# Side-chain edits in a minibinder against a Ramlibacter HIT family protein

The starting design was a 93-residue minibinder that rested mainly through its second helix on a HIT family protein from Ramlibacter. All structures and outcomes described here were computed, not measured.

Target sequence: MARVAGCVLCETDGGAVVASTPSLRVIRSEEDPRYPAFYRVVWTDHAPEFTDLSVAQRAHCLEVVALVEEALRRHLRPHKVNLASLGNAVPHLHWHVIARWPWDAHFPGPVWAVEQRQAPVDRLAEVTAALQAVEADIAAAMPRLAAHHRSA

Starting binder sequence: DAFLRALREMFKRNGRKIKSASYRVRGDRIDVRIRDRNGTHSLRLRVKSKGKNRYSVEVASLRPGSNRAVALRIAQALYLFLKKGGKLKPRRR

On the binder's helix 2, A69, L72 and R73 gathered around P33 in a target loop. L72 also reached target R34 and L124, while A75, Q76, Y79 and L80 lay along the target helix bearing V121, D122 and A125. Binder R68 formed a salt bridge with target E115, and V59 made a backbone hydrogen bond to target Q118.

## Y79→H

Binder Y79, on helix 2, lay against target V121, D122 and A125. Y79→H was a probable impairment of binding and was not kept. The variant could not be placed reliably on the target. The smaller, more polar histidine may have covered this stretch of helix less well.

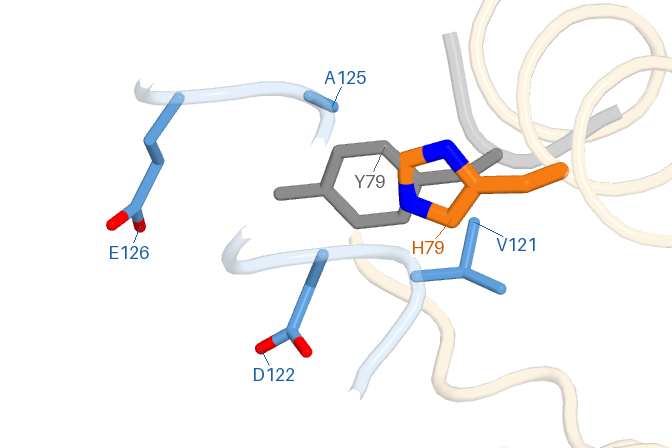
Y79→H beside target V121, D122, A125 and E126, with the old side chain gray, the new one orange and target residues blue. Each close-up shows one of several predicted models, with close polar atoms joined by dashes; the description keeps to bonds found in a majority of the models.

## R73→W

Binder R73, on helix 2, touched target P33 and hydrogen-bonded to the backbone of E30. The R73→W variant was predicted to bind far more avidly than the starting design and became the best design so far.

Tryptophan gave up the hydrogen bond but stayed on P33, whose ring is a natural partner for a flat aromatic surface. The interface also shifted. Binder M10 reached target T128, R13 gained a backbone hydrogen bond to R28, Q76 moved from V121 to L124, and V59 lost its bond to Q118. The gain may have reflected both local packing and the recruitment of helix 1.

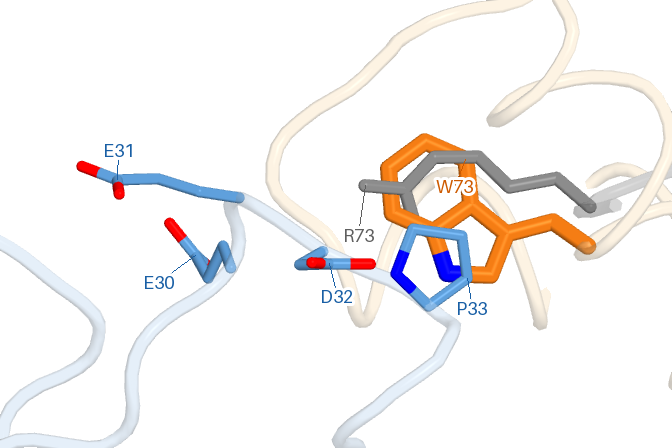
R73→W beside target E30, E31, D32 and P33.

## L7→V + Q76→M

Binder L7, on helix 1, had no lasting target contact. Q76 lay against target L124 and A125 and hydrogen-bonded to T128 and the P33 backbone. In predicted binding, the pair was an improvement over the best design so far, and both edits were carried forward.

M76 traded the hydrogen bonds for nonpolar contact with L124, A125 and T128. V7 stayed off the target, and binder K83 lost its packing against target E126. Methionine plausibly suited this largely nonpolar patch, but the variant did not separate the two edits.

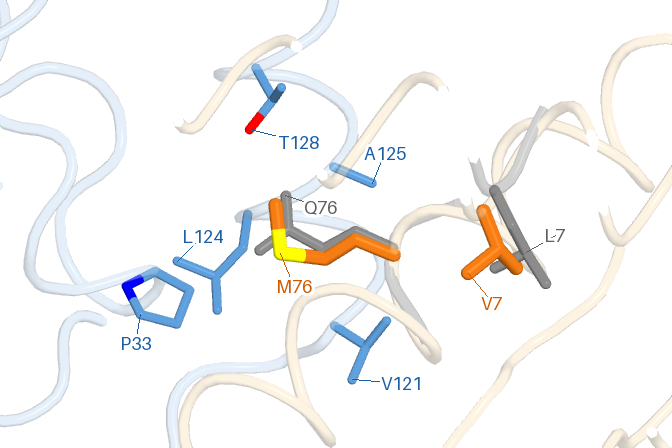
Q76→M and L7→V, shown with target P33, V121, L124, A125 and T128.

## R68→H + Y79→I

Binder R68 paired with target E115, although it sat near the like-charged R34. Y79 now covered target D122, A125 and E126 and hydrogen-bonded to E126. With these edits, the binder's hold was expected to loosen, and neither was kept.

H68 made no persistent contact, and I79 touched V121, D122 and A125 but not E126. The salt bridge from binder K83 to E126 also disappeared, and M76 exchanged T128 for P33. Losing the links to either glutamate could have contributed.

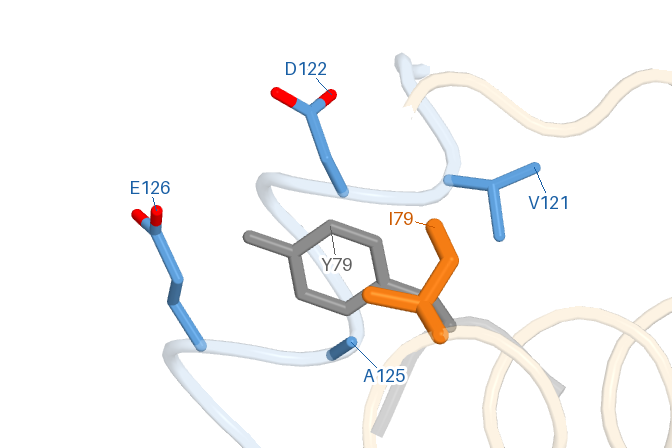
Y79→I beside target V121, D122, A125 and E126.

## R13→F + I74→T

Binder R13, on helix 1, made a backbone hydrogen bond to target R28, while I74, on helix 2, had no regular target contact. The modelled outcome was a binder likely tighter than the best design so far, and both edits were adopted.

F13 kept the backbone bond and added packing against R28, T128 and L131. T74 remained out of contact, and binder L80 reached target A129. An aromatic ring suits a surface of leucine, threonine and arginine side chains, and it removes a positive charge near R28. This was a plausible source of the gain, although F13 was not tested alone.

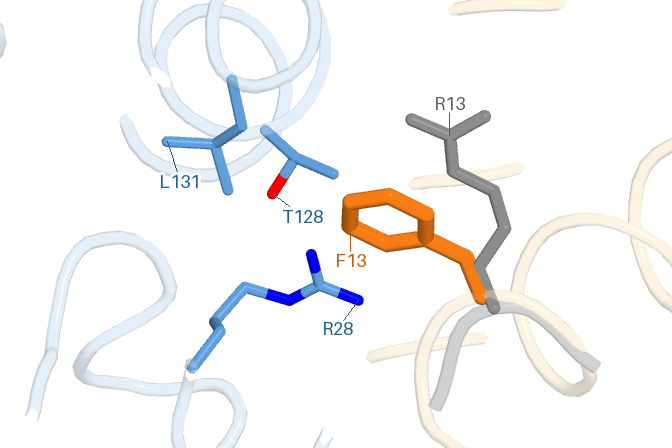
R13→F beside target R28, T128 and L131.

## L72→V + A75→R

On the binder's helix 2, L72 bridged target P33, R34 and L124, and A75 sat against V121. In short, predicted binding was far worse, and the pair was discarded.

No dependable bound arrangement emerged. Valine may have been too short to span the loop and helix, or arginine too large and charged for the space beside V121.

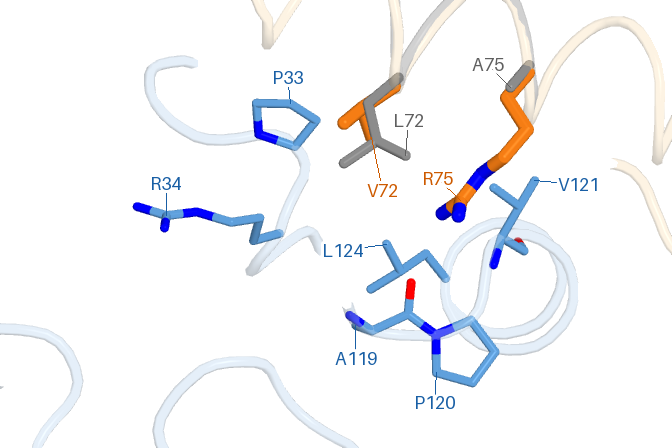
L72→V and A75→R laid onto the earlier design's pose, with target P33, R34, A119, P120, V121 and L124.

## A69→S

Binder A69, on helix 2, touched target P33. A69→S was a probable wash for binding and was not kept. Serine held the same contact, suggesting that a hydroxyl was tolerated here but added little.

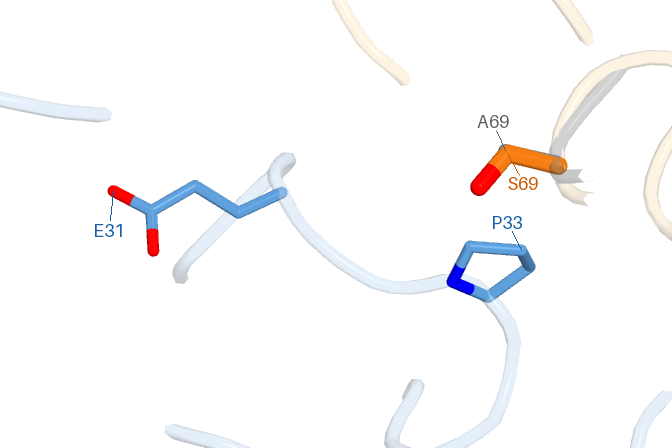
A69→S beside target E31 and P33.

## S42→T + A69→S

Binder S42, on strand 3, had no lasting target contact, and A69 touched target P33. This variant was predicted to bind about as well as the best design so far, which stayed in place. T42 remained off the interface and S69 again met P33, consistent with two conservative changes.

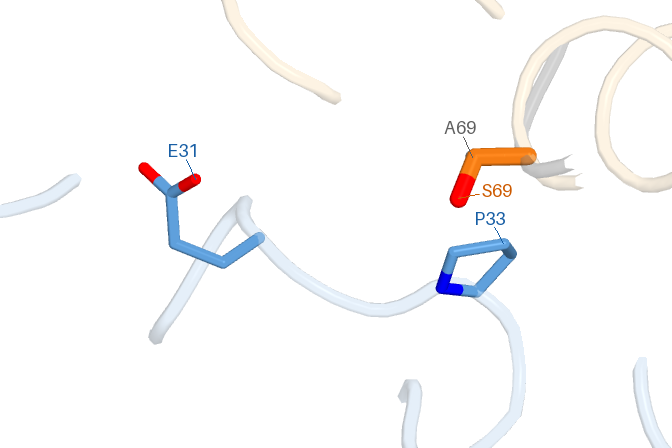
A69→S, from the variant with S42→T, beside target E31 and P33.

## K48→R + A69→S

Binder K48, also on strand 3, did not engage the target, unlike A69 at target P33. In predicted binding, the pair was neither a gain nor a loss, and it was not retained. R48 preserved the charge without finding a partner, and S69 kept the proline contact.

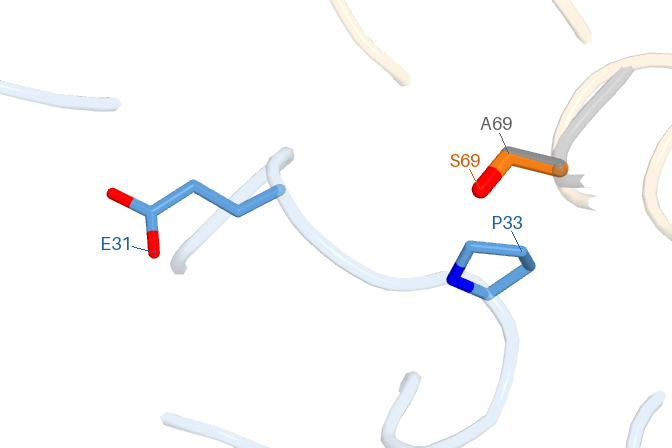
A69→S, from the variant with K48→R, beside target E31 and P33.

## L80→F + K83→E

On the binder's helix 2, L80 rested on target A125 and A129, while K83 lay against E126 and formed a salt bridge with it. With these edits, the hold was expected to loosen greatly, and both were dropped.

F80 still touched both alanines, but E83 made no stable contact. Binder Y79 lost its packing on E126, and V57 its contact with V121. Placing a negative charge near E126 was a likely cause, although the bulkier phenylalanine may also have disturbed the fit.

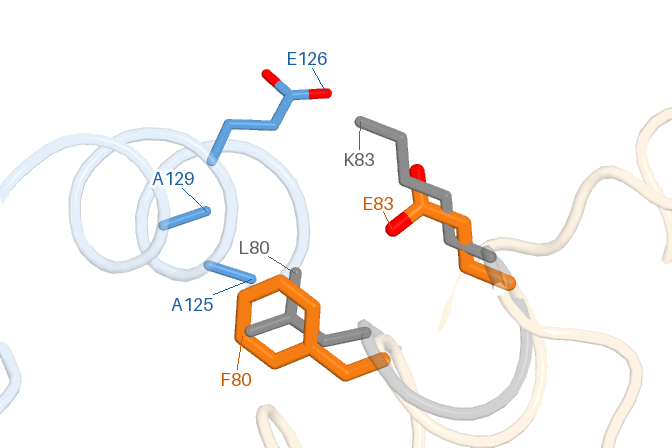
L80→F and K83→E beside target A125, E126 and A129.

## R16→Y + L80→S

Binder R16, in a loop, hydrogen-bonded to the backbone of target E30, and L80 covered A125 and A129. The modelled binder was likely looser than the best design so far and was set aside.

Y16 had no consistent contact, and S80 only grazed A125. The lost hydrogen bond, the reduced nonpolar cover over the alanines, or both could explain the decline.

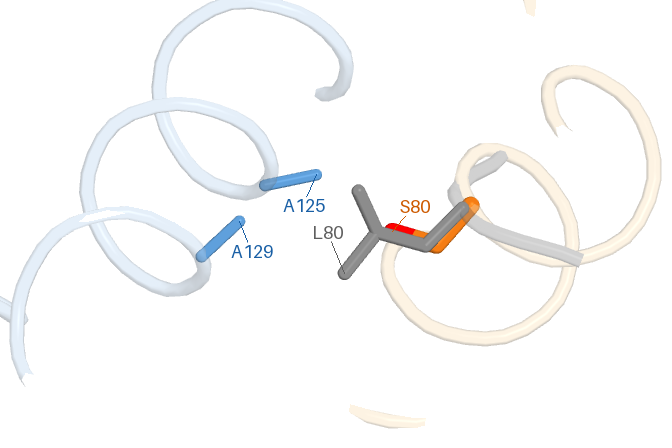
L80→S beside target A125 and A129.

## I30→V + T40→V

Neither binder I30, on strand 2, nor T40, on strand 3, had a lasting target contact. The predicted effect on binding was, in a word, neutral, and the edits were not kept. Both valines stayed off the interface, and their β-branched shape probably suited the strands.

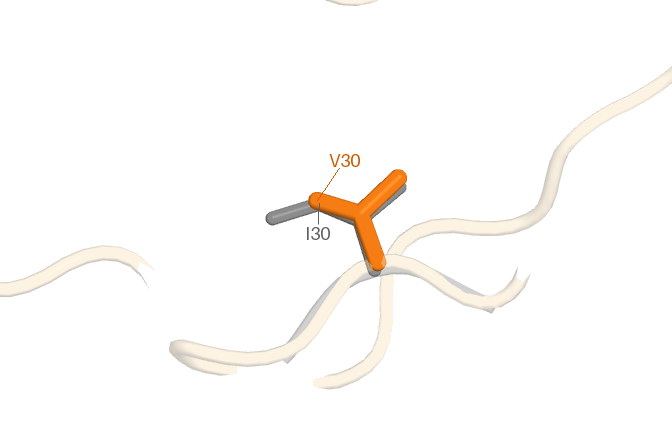
I30→V, with no target residue close enough to be drawn.

## Y79→L

Binder Y79 spanned target D122, A125 and E126, with a hydrogen bond to E126. Y79→L was a probable impairment of binding and was not adopted.

Leucine touched only V121 and D122. Binder V57 also lost target V121, and L80 lost A129. Together with the histidine and isoleucine variants, this suggested that the site favored tyrosine's long ring and terminal hydroxyl over nonpolar character alone.

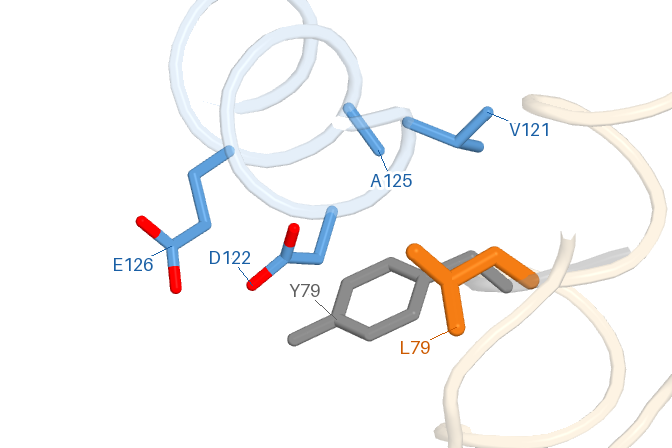
Y79→L beside target V121, D122, A125 and E126.

## M76→Q

Binder M76 lay against target L124 and A125. The M76→Q variant, which restored the original residue, was predicted to bind about as well as the best design so far, and methionine was retained.

Glutamine kept both contacts and recovered its hydrogen bonds to T128 and the P33 backbone, which may have offset its greater polarity. Methionine thus had no clear advantage in this background, so the earlier gain from L7→V + Q76→M could not be confidently credited to it.

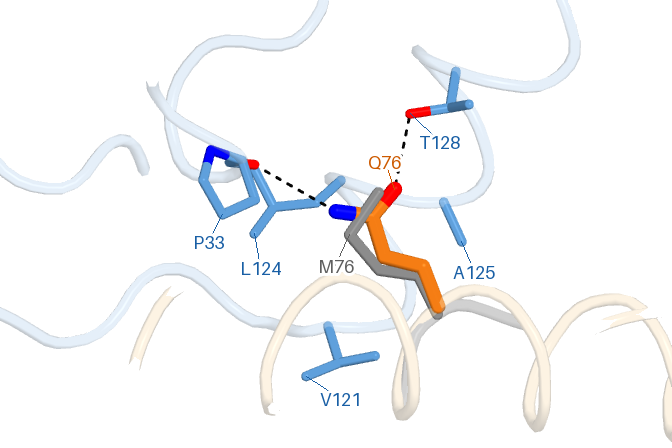
M76→Q beside target P33, V121, L124, A125 and T128.

## S42→T + S49→R

Binder S42 and S49, on strand 3, made no regular target contact. In predicted binding, the pair neither gained nor lost ground and was not kept. Neither new side chain engaged the target, so the added charge apparently found no partner there.

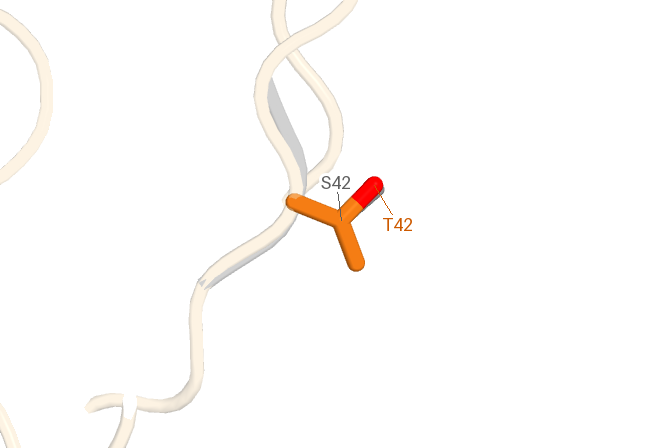
S42→T, with no target residue near enough to be drawn.

## P64→K

Binder P64 sat in a loop without lasting target contact. With P64→K, the binder's grip was expected to hold steady, and the edit was not retained. Lysine also stayed off the target, suggesting that the interface did not rely on proline's rigidity here.

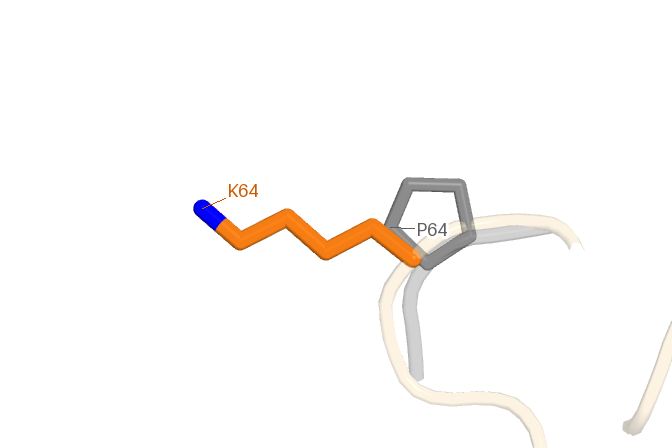
P64→K, with no target residue close enough to be drawn.

## A69→M + M76→I

Binder A69 touched target P33, and M76 rested on L124 and A125. The modelled binder was likely on par with the best design so far, which remained unchanged.

M69 extended to R34, I76 kept both helix contacts, and binder W73 gained target E31. However, F13 lost T128, and Y79 lost its packing and hydrogen bond with E126. These gains and losses may have cancelled.

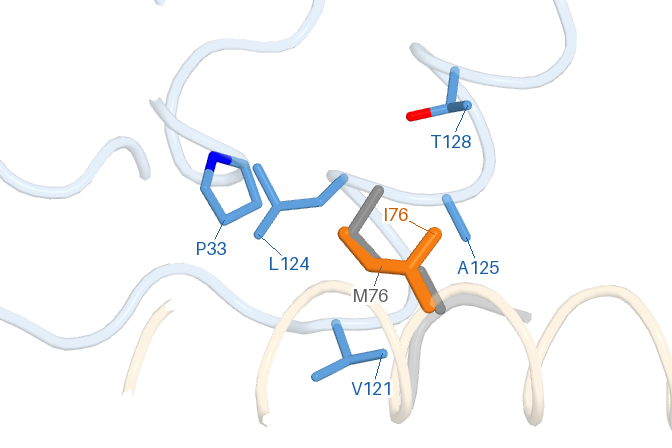
M76→I beside target P33, V121, L124, A125 and T128.

## What the predictions favored

The best design overall carried L7→V + R13→F + R73→W + I74→T + Q76→M. It had a confidently modelled interface and was predicted to bind far better than the starting design.

Final binder sequence: DAFLRAVREMFKFNGRKIKSASYRVRGDRIDVRIRDRNGTHSLRLRVKSKGKNRYSVEVASLRPGSNRAVALWTAMALYLFLKKGGKLKPRRR

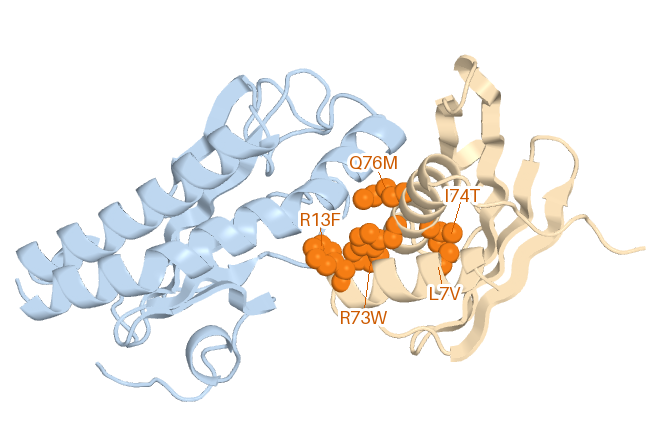
The final complex, with the target pale blue, the binder pale orange and side chains that differ from the start as orange spheres.

The predictions favored a binder whose helix 2 joined the target's P33 loop to its V121–L131 helix. The clearest single gain was tryptophan at binder position 73, against target P33. The favored core also had leucine at 72, a small alanine at 75 facing target V121, and leucine at 80 over A125 and A129, although these were only tested in pairs.

Around that core, the favored design placed aromatic F13 against target R28, T128 and L131, with M10 on T128 and the loop residues G15 and R16 hydrogen-bonded to E30. Target E126 was best served by tyrosine at binder position 79 and a positive lysine at 83. Positions 69 and 76 tolerated both polar and nonpolar side chains, and variants in the binder's strands and at P64 made little difference.

The predictions argued against replacing Y79 with a smaller residue. They also disfavored the pairs that shortened L72 while enlarging A75, enlarged L80 while reversing the charge at K83, or shrank L80 while removing R16.